Scientist: The target is a Csu type fimbrial protein from Psychrobacter maritimus, possibly just one domain of it. I have its sequence and that of the starting binder, a 68-residue minibinder.
Target sequence: MQFKKSLMTATLVTLGGFAAMSSANAASPTSDTFDVTMTVATNCQVVAGDTINLGTVDAGVTPAIGTSTLNVACSTGTPYTISMLPSAVNSAGLGTMKGTSDNEDTIEYQMTSDSAGVIPWTDGSQGGTGTGMATNIPHEVYANVTATNLNVVKPDIYTETITVSVAY
Starting binder: SMSSEERYKLRLLIASVKQAIKNYKPKVEHYKDLIDTGKADEEDKEKYKHSKKMVKKFEKLLKELEAQ

Folding the sequences together gives this model.
Amino acid sequence: MQFKKSLMTATLVTLGGFAAMSSANAASPTSDTFDVTMTVATNCQVVAGDTINLGTVDAGVTPAIGTSTLNVACSTGTPYTISMLPSAVNSAGLGTMKGTSDNEDTIEYQMTSDSAGVIPWTDGSQGGTGTGMATNIPHEVYANVTATNLNVVKPDIYTETITVSVAY
Amino acid sequence: SMSSEERYKLRLLIASVKQAIKNYKPKVEHYKDLIDTGKADEEDKEKYKHSKKMVKKFEKLLKELEAQ
């Protein structure tokens, strides 16, 4: 019985040798680290589409819905919203084309995000998340004339200038 | 009282404003994360304030539209 207990005591001395073996490994190479670092900034760009040309119509005729394409590129993972001034910000996406010179007549239209011309484009109602600066994300824009005065407006060229902004 | 056509247009406007809120909220989260992790510059802090303001503005507008 004592011999088995004494053998367990000799095993504890052997465990001390394992600690010394670990100390022998500590004489191996030491190591340390340094960083290489850089920062990639968030960015977006937008290219406004072509003019939405609603064409020439006779008095009282509603033109077909017009369309154009915006192209947005944002850095990967960058969330963005699209605004169009003056029609989109703080409005129901309503626009007003003005006549030239001394013509005070106006033609109302709706900026929309759908080809049926019914879903208003409000500030930020279109947006997304960037997939890299080399990748254009297209956004379709529609203009739908909603004016009821087309039979009484003066013959003229009616225009509104839209500024497209991408906020990120 | 509103006509059926006016109610339909109102529902479409509400949907558009809801979509604007959904697009602005990720911006709030993005700039909050930059601030919380110490990576935000002064421009990022202004973008955080702006994005929060836009969410509050559209949530107020949504509440007003839904009350009609």
Where on the target does the binder sit?

Colleague: On a surface made of strand residues G77 to T81, G127 and A167, together with the loop running from V118 to Q126 and the chain's end at Y168. The binder reaches it mostly through helix 1, with a little help from helix 2. Everything we discuss, structures and outcomes alike, is computed; nothing has been measured, and whether any of these designs really binds is unknown.

Scientist: The first step is F58L. F58 is on the binder's helix 2 and packs against the target's D123. Would the F58L variant bind the target better or worse than the parent sequence?

Colleague: Better, by the prediction, so F58L is carried forward. The contacts don't explain it. L58 has no steady contact with the target, and two others disappear: Q19 with the target's S125, and P26 with its P79. All we can say is that the phenylalanine's contact with D123 seems dispensable.

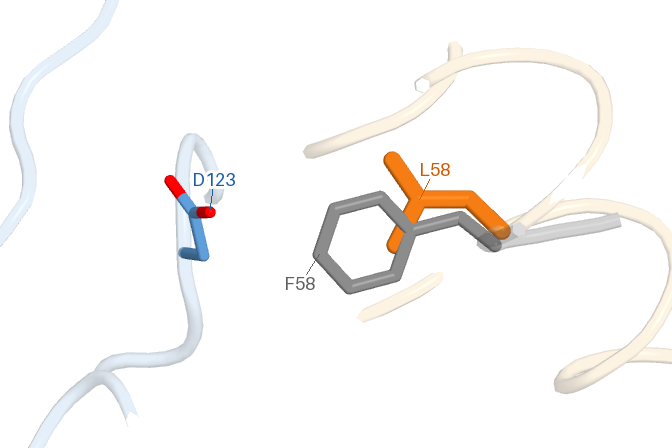
Close-up of F58L, with the old side chain in gray, the new one in orange and the target's D123 in blue. Dashes in these pictures mark polar contacts in a single prediction; only those that persist from model to model count as bonds in the text.

Scientist: Next, L13V/S16M/Y24H, all on helix 1. L13 packs on the target's A92 and P120. S16 also packs on P120, and hydrogen-bonds to that residue's backbone and to T122. Y24 packs on T81 and hydrogen-bonds to D123. How does this variant compare with the parent sequence in its affinity for the target?

Colleague: It is predicted to fall far short, so the parent sequence stays. The model finds no placement it trusts, which leaves no new contacts to read. One likely factor is that methionine can't replace serine's hydrogen bonds, but with three mutations together the blame can't be assigned.

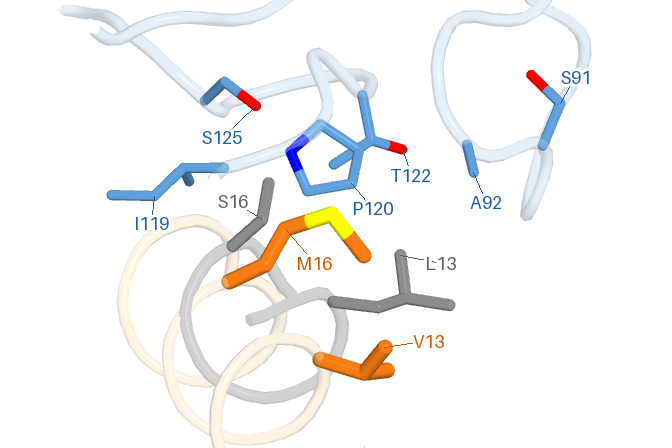
Close-up of S16M and L13V, with the target's S91, A92, I119, P120, T122 and S125.

Scientist: Then Y8H/L12A/A20D, again on helix 1. Y8 only grazes the target's V118, L12 packs on V118, and A20 lies against G124 and S125. Would this be a stronger or a weaker candidate for binding the target?

Colleague: Much weaker, according to the prediction, and it is dropped. Again the binder has no reliable placement. A20D puts a larger, charged side chain where a small one sat, which may be part of the trouble, though the set doesn't separate its three mutations.

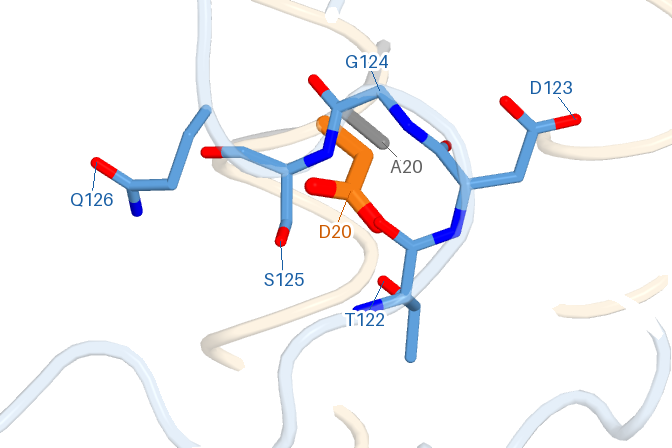
Close-up of A20D, laid onto the earlier design's pose, with the target's T122, D123, G124, S125 and Q126.

Scientist: The next step is Y31W/K47D/M54I. Y31 on helix 1 and K47 on helix 2 both pack on the target's Y168 and hydrogen-bond to its backbone. M54, also on helix 2, just brushes D123. Does the variant gain or lose affinity compared with the parent sequence?

Colleague: It loses a great deal of affinity in the prediction, so the parent sequence is unchanged. No dependable pose comes out. K47D reverses a charge beside Y168, and tryptophan is bulkier than tyrosine; either could disturb that corner, but they were changed together.

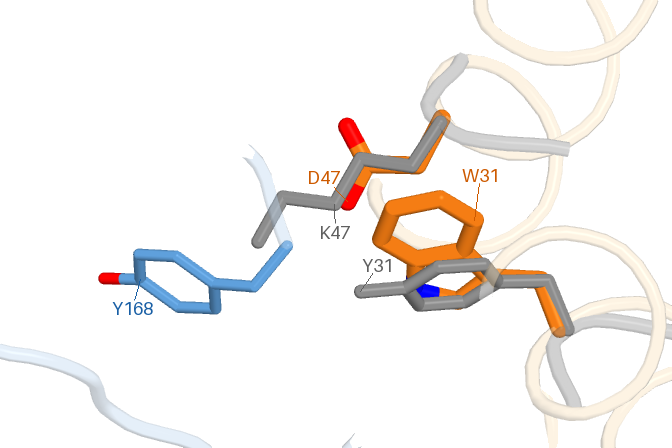
Close-up of K47D and Y31W, laid onto the earlier design's pose, with the target's Y168.

Scientist: Now a single mutation, K27M. K27 is on helix 1 and packs on the target's P79, Y80, T81 and Y168, with hydrogen bonds to T81 and to the backbone of A167. I'm worried K27M might wreck binding. Should I be?

Colleague: Yes, binding is predicted to worsen severely, and K27 stays. The model can't place the variant with confidence. Methionine is also long, but it has neither lysine's charge nor its ability to make those hydrogen bonds, so length alone probably isn't enough here.

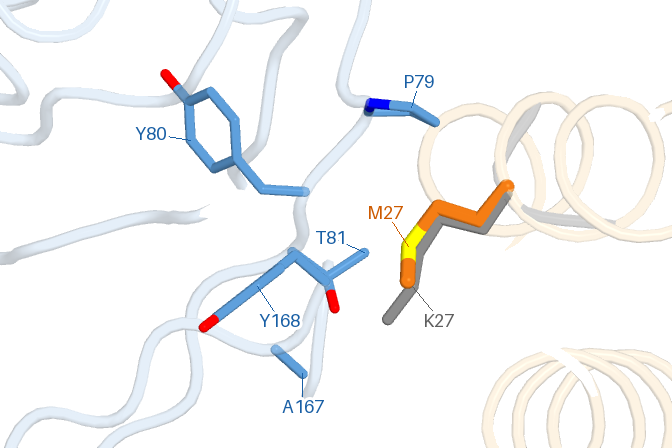
Close-up of K27M, laid onto the earlier design's pose, with the target's P79, Y80, T81, A167 and Y168.

Scientist: Next is A20H, on its own. A20 packs on the target's G124 and S125. Will the target be bound less tightly after it?

Colleague: Yes, far less tightly, the model predicts, and the alanine is kept. The variant has no trustworthy pose. Histidine is much larger than alanine, so a plausible reading is that the helix can't sit as close to the loop at G124 and S125.

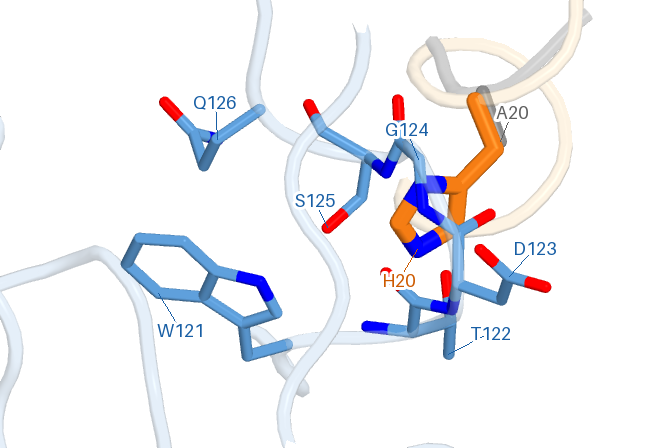
Close-up of A20H, laid onto the earlier design's pose, with the target's W121, T122, D123, G124, S125 and Q126.

Scientist: Back to position 27 with K27N. The lysine has the same contacts as before: P79, Y80, T81, Y168 and the backbone of A167. Would K27N bind the target better or worse than the parent sequence?

Colleague: Much worse, as predicted, so it isn't adopted. This time there is a pose to inspect, though it has shifted. N27 keeps the hydrogen bond to the backbone of A167 but none of the other contacts, and K47 loses its hydrogen bond to the backbone of Y168. Asparagine is shorter and uncharged, so it probably can't cover the same ground.

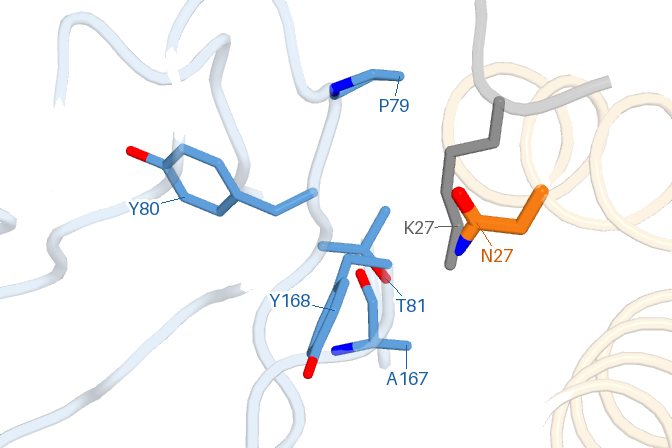
Close-up of K27N, with the target's P79, Y80, T81, A167 and Y168.

Scientist: Another triple: Y8F/L12I/S16Q. Y8 lightly touches the target's V118, L12 packs on it, and S16 has its contacts with P120 and T122. How does the variant compare with the parent sequence in affinity?

Colleague: The prediction puts it far behind, and the parent sequence holds. There is no confident placement. Y8F and L12I are mild changes in character, whereas S16Q swaps a small polar residue for a longer one. That may matter most, but this set can't prove it.

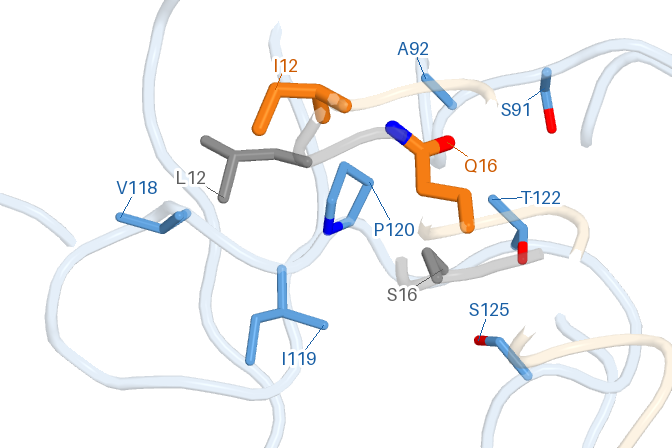
Close-up of S16Q and L12I, with the target's S91, A92, V118, I119, P120, T122 and S125.

Scientist: Then S16N alone is a useful comparison. S16 packs on the target's P120 and hydrogen-bonds to its backbone and to T122. Is S16N a stronger or a weaker candidate?

Colleague: Weaker by a wide margin, in the model's view, so S16 remains. No convincing pose emerges. Asparagine can hydrogen-bond too, so being polar doesn't seem to be enough; its greater size is the likelier problem.

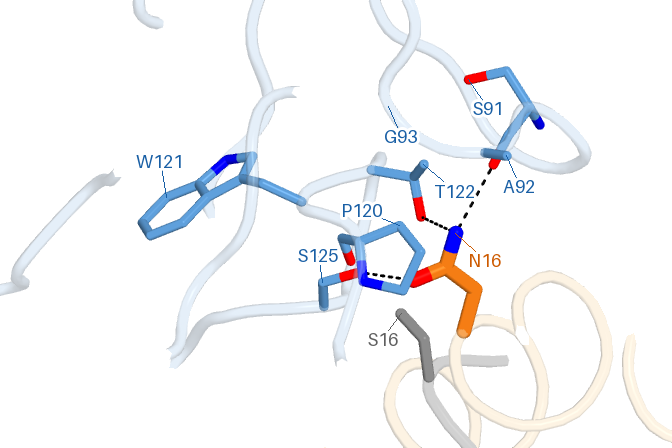
Close-up of S16N, with the target's S91, A92, G93, P120, W121, T122 and S125.

Scientist: Now H30K. H30, further along helix 1, packs on the target's P79. Does the variant gain or lose affinity compared with the parent sequence?

Colleague: It is predicted to lose a lot, and it is set aside. The model gives no pose worth reading. The inference I'd offer is that a charged, flexible lysine is a poor partner for a nonpolar proline.

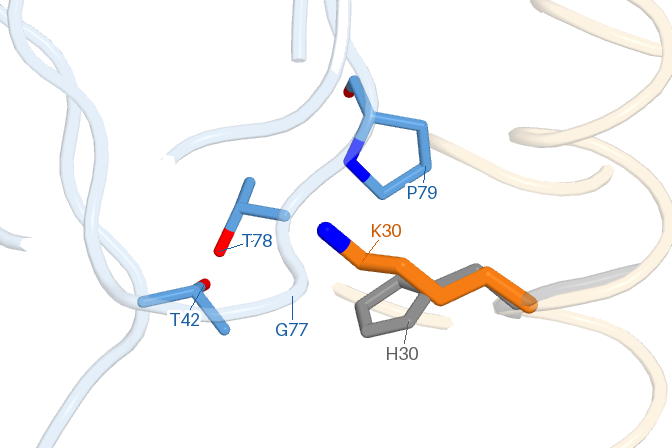
Close-up of H30K, laid onto the earlier design's pose, with the target's T42, G77, T78 and P79.

Scientist: The next mutation is N23I. N23 hydrogen-bonds to the target's backbone at G124 and S125. I'm worried N23I might wreck binding. Should I be?

Colleague: Yes, the prediction is much poorer binding, so N23 stays. The variant can't be placed reliably. Isoleucine's side chain can't hydrogen-bond, so those two backbone links would have no replacement.

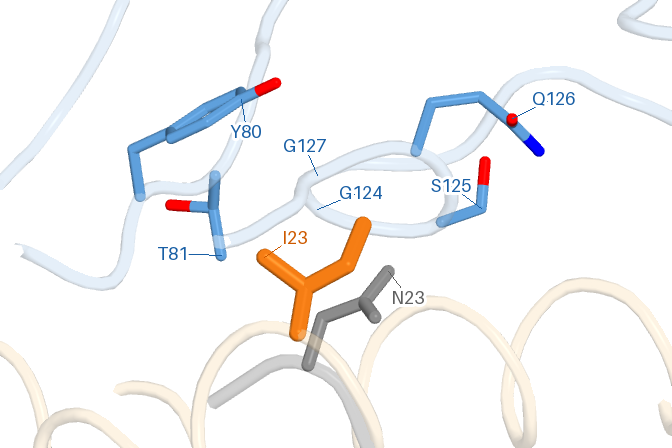
Close-up of N23I, laid onto the earlier design's pose, with the target's Y80, T81, G124, S125, Q126 and G127.

Scientist: Position 20 again, with A20V. The alanine rests on the target's G124 and S125, and valine is only modestly bigger. Will the target be bound less tightly?

Colleague: Yes, much less tightly by the prediction, and alanine is retained. Once more there is no settled pose. Valine is nonpolar, as alanine is, so the added bulk is the natural suspect. It suggests there is very little spare room here.

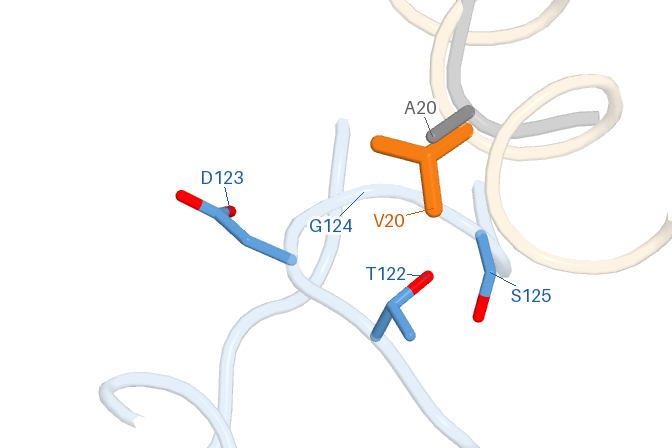
Close-up of A20V, laid onto the earlier design's pose, with the target's T122, D123, G124 and S125.

Scientist: Next, Y31V. Y31 packs on the target's Y168 and hydrogen-bonds to its backbone. Would Y31V bind better or worse than the parent sequence?

Colleague: Far worse, the prediction says, so the tyrosine stays. The model has no firm placement for the variant. Valine is smaller, and lacks both the aromatic ring and the hydroxyl, so it probably can't replace either contact with Y168.

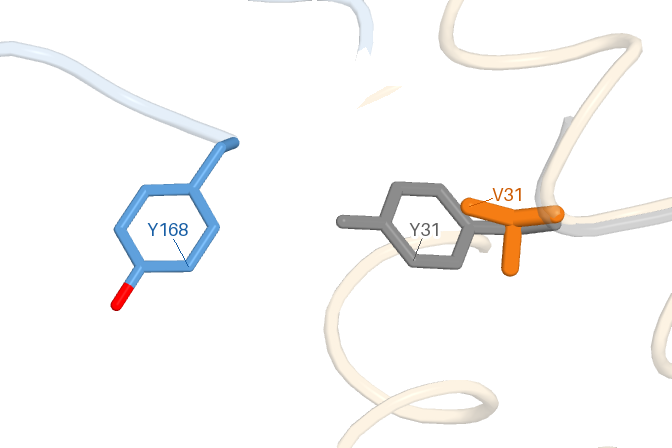
Close-up of Y31V, laid onto the earlier design's pose, with the target's Y168.

Scientist: Then L12R/Y24S/K27Y. L12 packs on the target's V118. Y24 packs on T81 and hydrogen-bonds to D123. K27 has its wide set of contacts from P79 to Y168. How does this variant compare in affinity?

Colleague: It falls a long way short in the prediction, and nothing is carried forward. No usable pose results. L12R puts a charge against a nonpolar valine, and K27Y removes the lysine's charge. Both look unfavorable, but their shares can't be told apart.

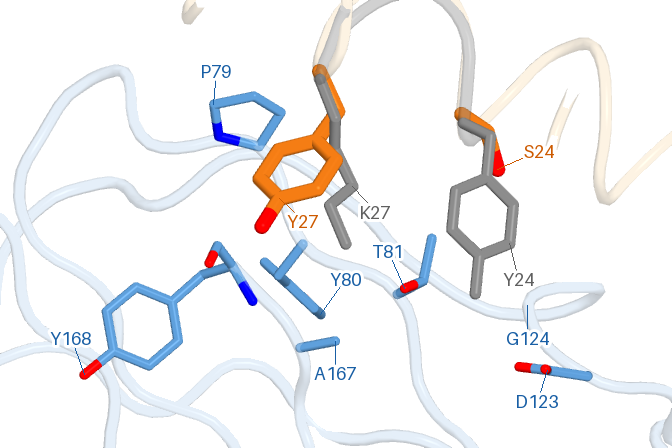
Close-up of K27Y and Y24S, laid onto the earlier design's pose, with the target's P79, Y80, T81, D123, G124, A167 and Y168.

Scientist: Position 23 returns with N23A. The asparagine's side chain holds the target's backbone at G124 and S125. Is N23A a stronger or a weaker candidate?

Colleague: Much weaker, as modelled, so the parent sequence is unchanged. The pose is again unreliable. Alanine is small, so bulk is unlikely to be the issue; the missing hydrogen bonds are the simpler explanation, and they would account for N23I as well.

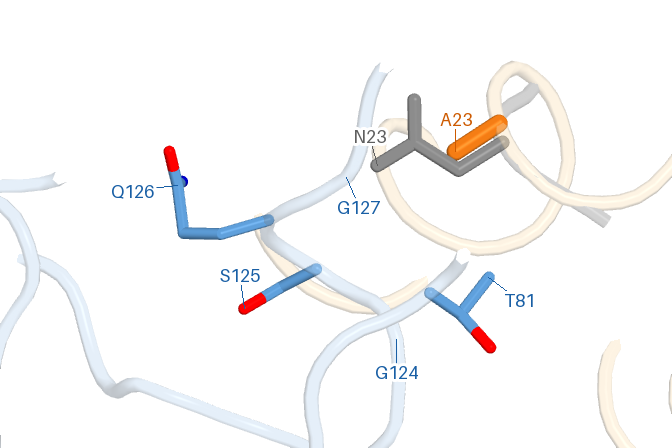
Close-up of N23A, laid onto the earlier design's pose, with the target's T81, G124, S125, Q126 and G127.

Scientist: Now H30F. The histidine packs on the target's P79. Does the variant gain or lose affinity compared with the parent sequence?

Colleague: It gains a great deal in the prediction, and H30F joins the parent sequence. F30 still packs on P79 and now reaches T42 too. Two contacts are lost, L13 with A92 and K27 with T81, though K27's hydrogen bond to T81 isn't among the losses. A large, nonpolar aromatic ring probably suits the proline better than histidine does.

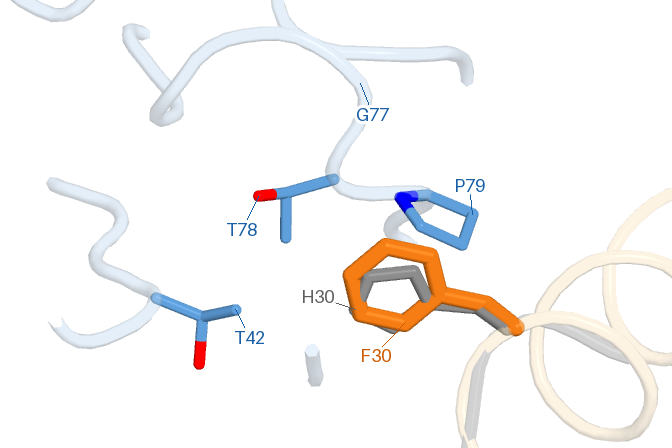
Close-up of H30F, with the target's T42, G77, T78 and P79.

Scientist: With that in place, the next step is N23S. N23 still hydrogen-bonds to the target's backbone at G124 and S125. I'm worried N23S might wreck binding. Should I be?

Colleague: Somewhat: binding is predicted to worsen, though not as drastically as with N23A or N23I. The mutation is rejected. S23 keeps the hydrogen bond to the backbone of G124 but loses the one to S125, while Q19 gains one to Q126. Serine is polar but shorter, which may be why it does only part of the job.

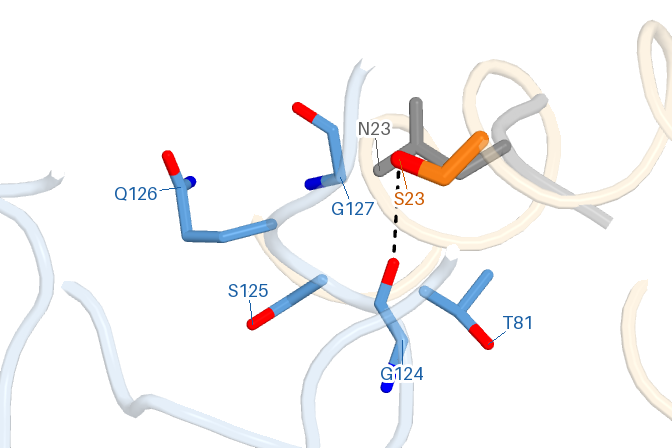
Close-up of N23S, with the target's T81, G124, S125, Q126 and G127.

Scientist: Next comes L12A/L34K/H50R. L12 packs on the target's V118, while L34 on helix 1 and H50 on helix 2 have no steady contact. Will the target be bound less tightly?

Colleague: No, more tightly, by the prediction, so all three are carried forward. A12 still packs on V118, and Y8 now does as well. F30 adds T78, K34 comes just within reach of T42, and R50 touches nothing steadily. L13 loses P120. The smaller alanine may let Y8 in closer, but the gain belongs to the set, not to any one mutation.

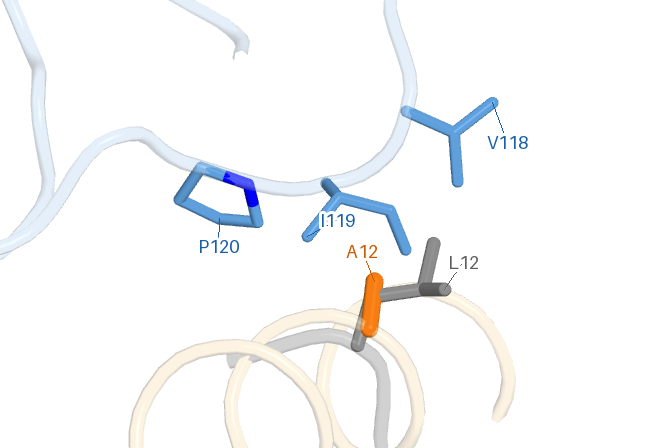
Close-up of L12A, with the target's V118, I119 and P120.

Scientist: And K9I/P26K/K45Y? P26 makes slight contact with the target's P79; K9 on helix 1 and K45 on helix 2 make none that lasts. Would this bind better or worse than the parent sequence?

Colleague: Worse, according to the prediction, so it is not kept. The contacts say little about why. K26 touches P79 as lightly as P26 did, I9 and Y45 have no steady contact, and the one recorded loss is K27's packing on Y80.

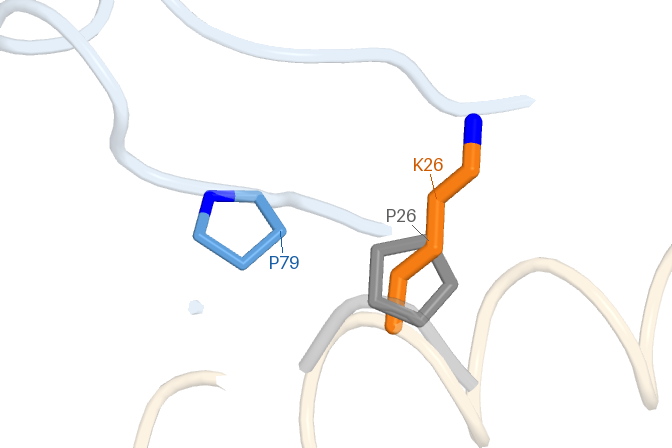
Close-up of P26K, with the target's P79.

Scientist: So which design is the overall best?

Colleague: The one carrying F58L, H30F and L12A/L34K/H50R. It is predicted to bind far better than the starting design, with a confidently modelled interface.
Final design: SMSSEERYKLRALIASVKQAIKNYKPKVEFYKDKIDTGKADEEDKEKYKRSKKMVKKLEKLLKELEAQ

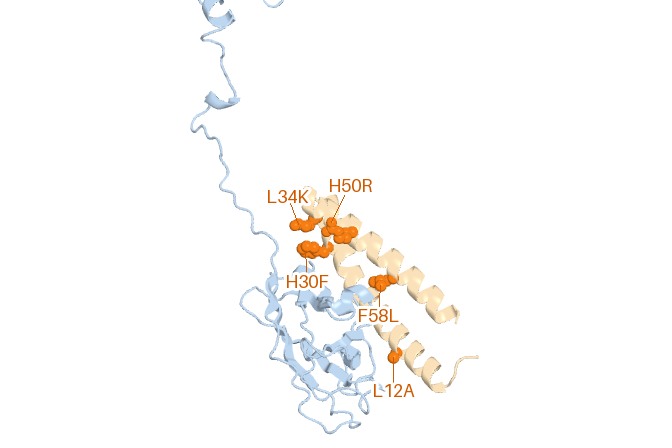
The whole final complex, with the target in pale blue, the binder in pale orange, and the side chains that differ from the start as orange spheres.

Scientist: What does this target want from a binder, then?

Colleague: The predictions favor one helix laid closely along the site, with a particular kind of side chain at each key position. Opposite the target's G124 and S125, position 20 should stay as small as alanine: valine and histidine both fail alone, and aspartate fails within a set. Next to it, position 23 wants asparagine, to hydrogen-bond to the loop's backbone. Serine is a partial substitute; alanine and isoleucine are much poorer.

Scientist: And the rest of the helix?

Colleague: Position 16 favors serine against P120 and T122. Asparagine fails alone, and methionine and glutamine fail in sets. Position 27 wants lysine, long and charged, to span P79 to Y168; neither methionine nor asparagine replaces it. Position 30 wants a nonpolar aromatic against P79 and T42, and not a lysine. Position 31 favors tyrosine against Y168, since valine fails alone.

Scientist: Where is the evidence thinner?

Colleague: At Y24 and K47, which keep their contacts in the final design but were changed only alongside other residues. Position 12 is also unsettled: alanine sits in one set that fares far worse and in another that improves. As for what to avoid, the predictions count most against bulk at position 20, and against losing the hydrogen-bonding side chains at 23 and 27.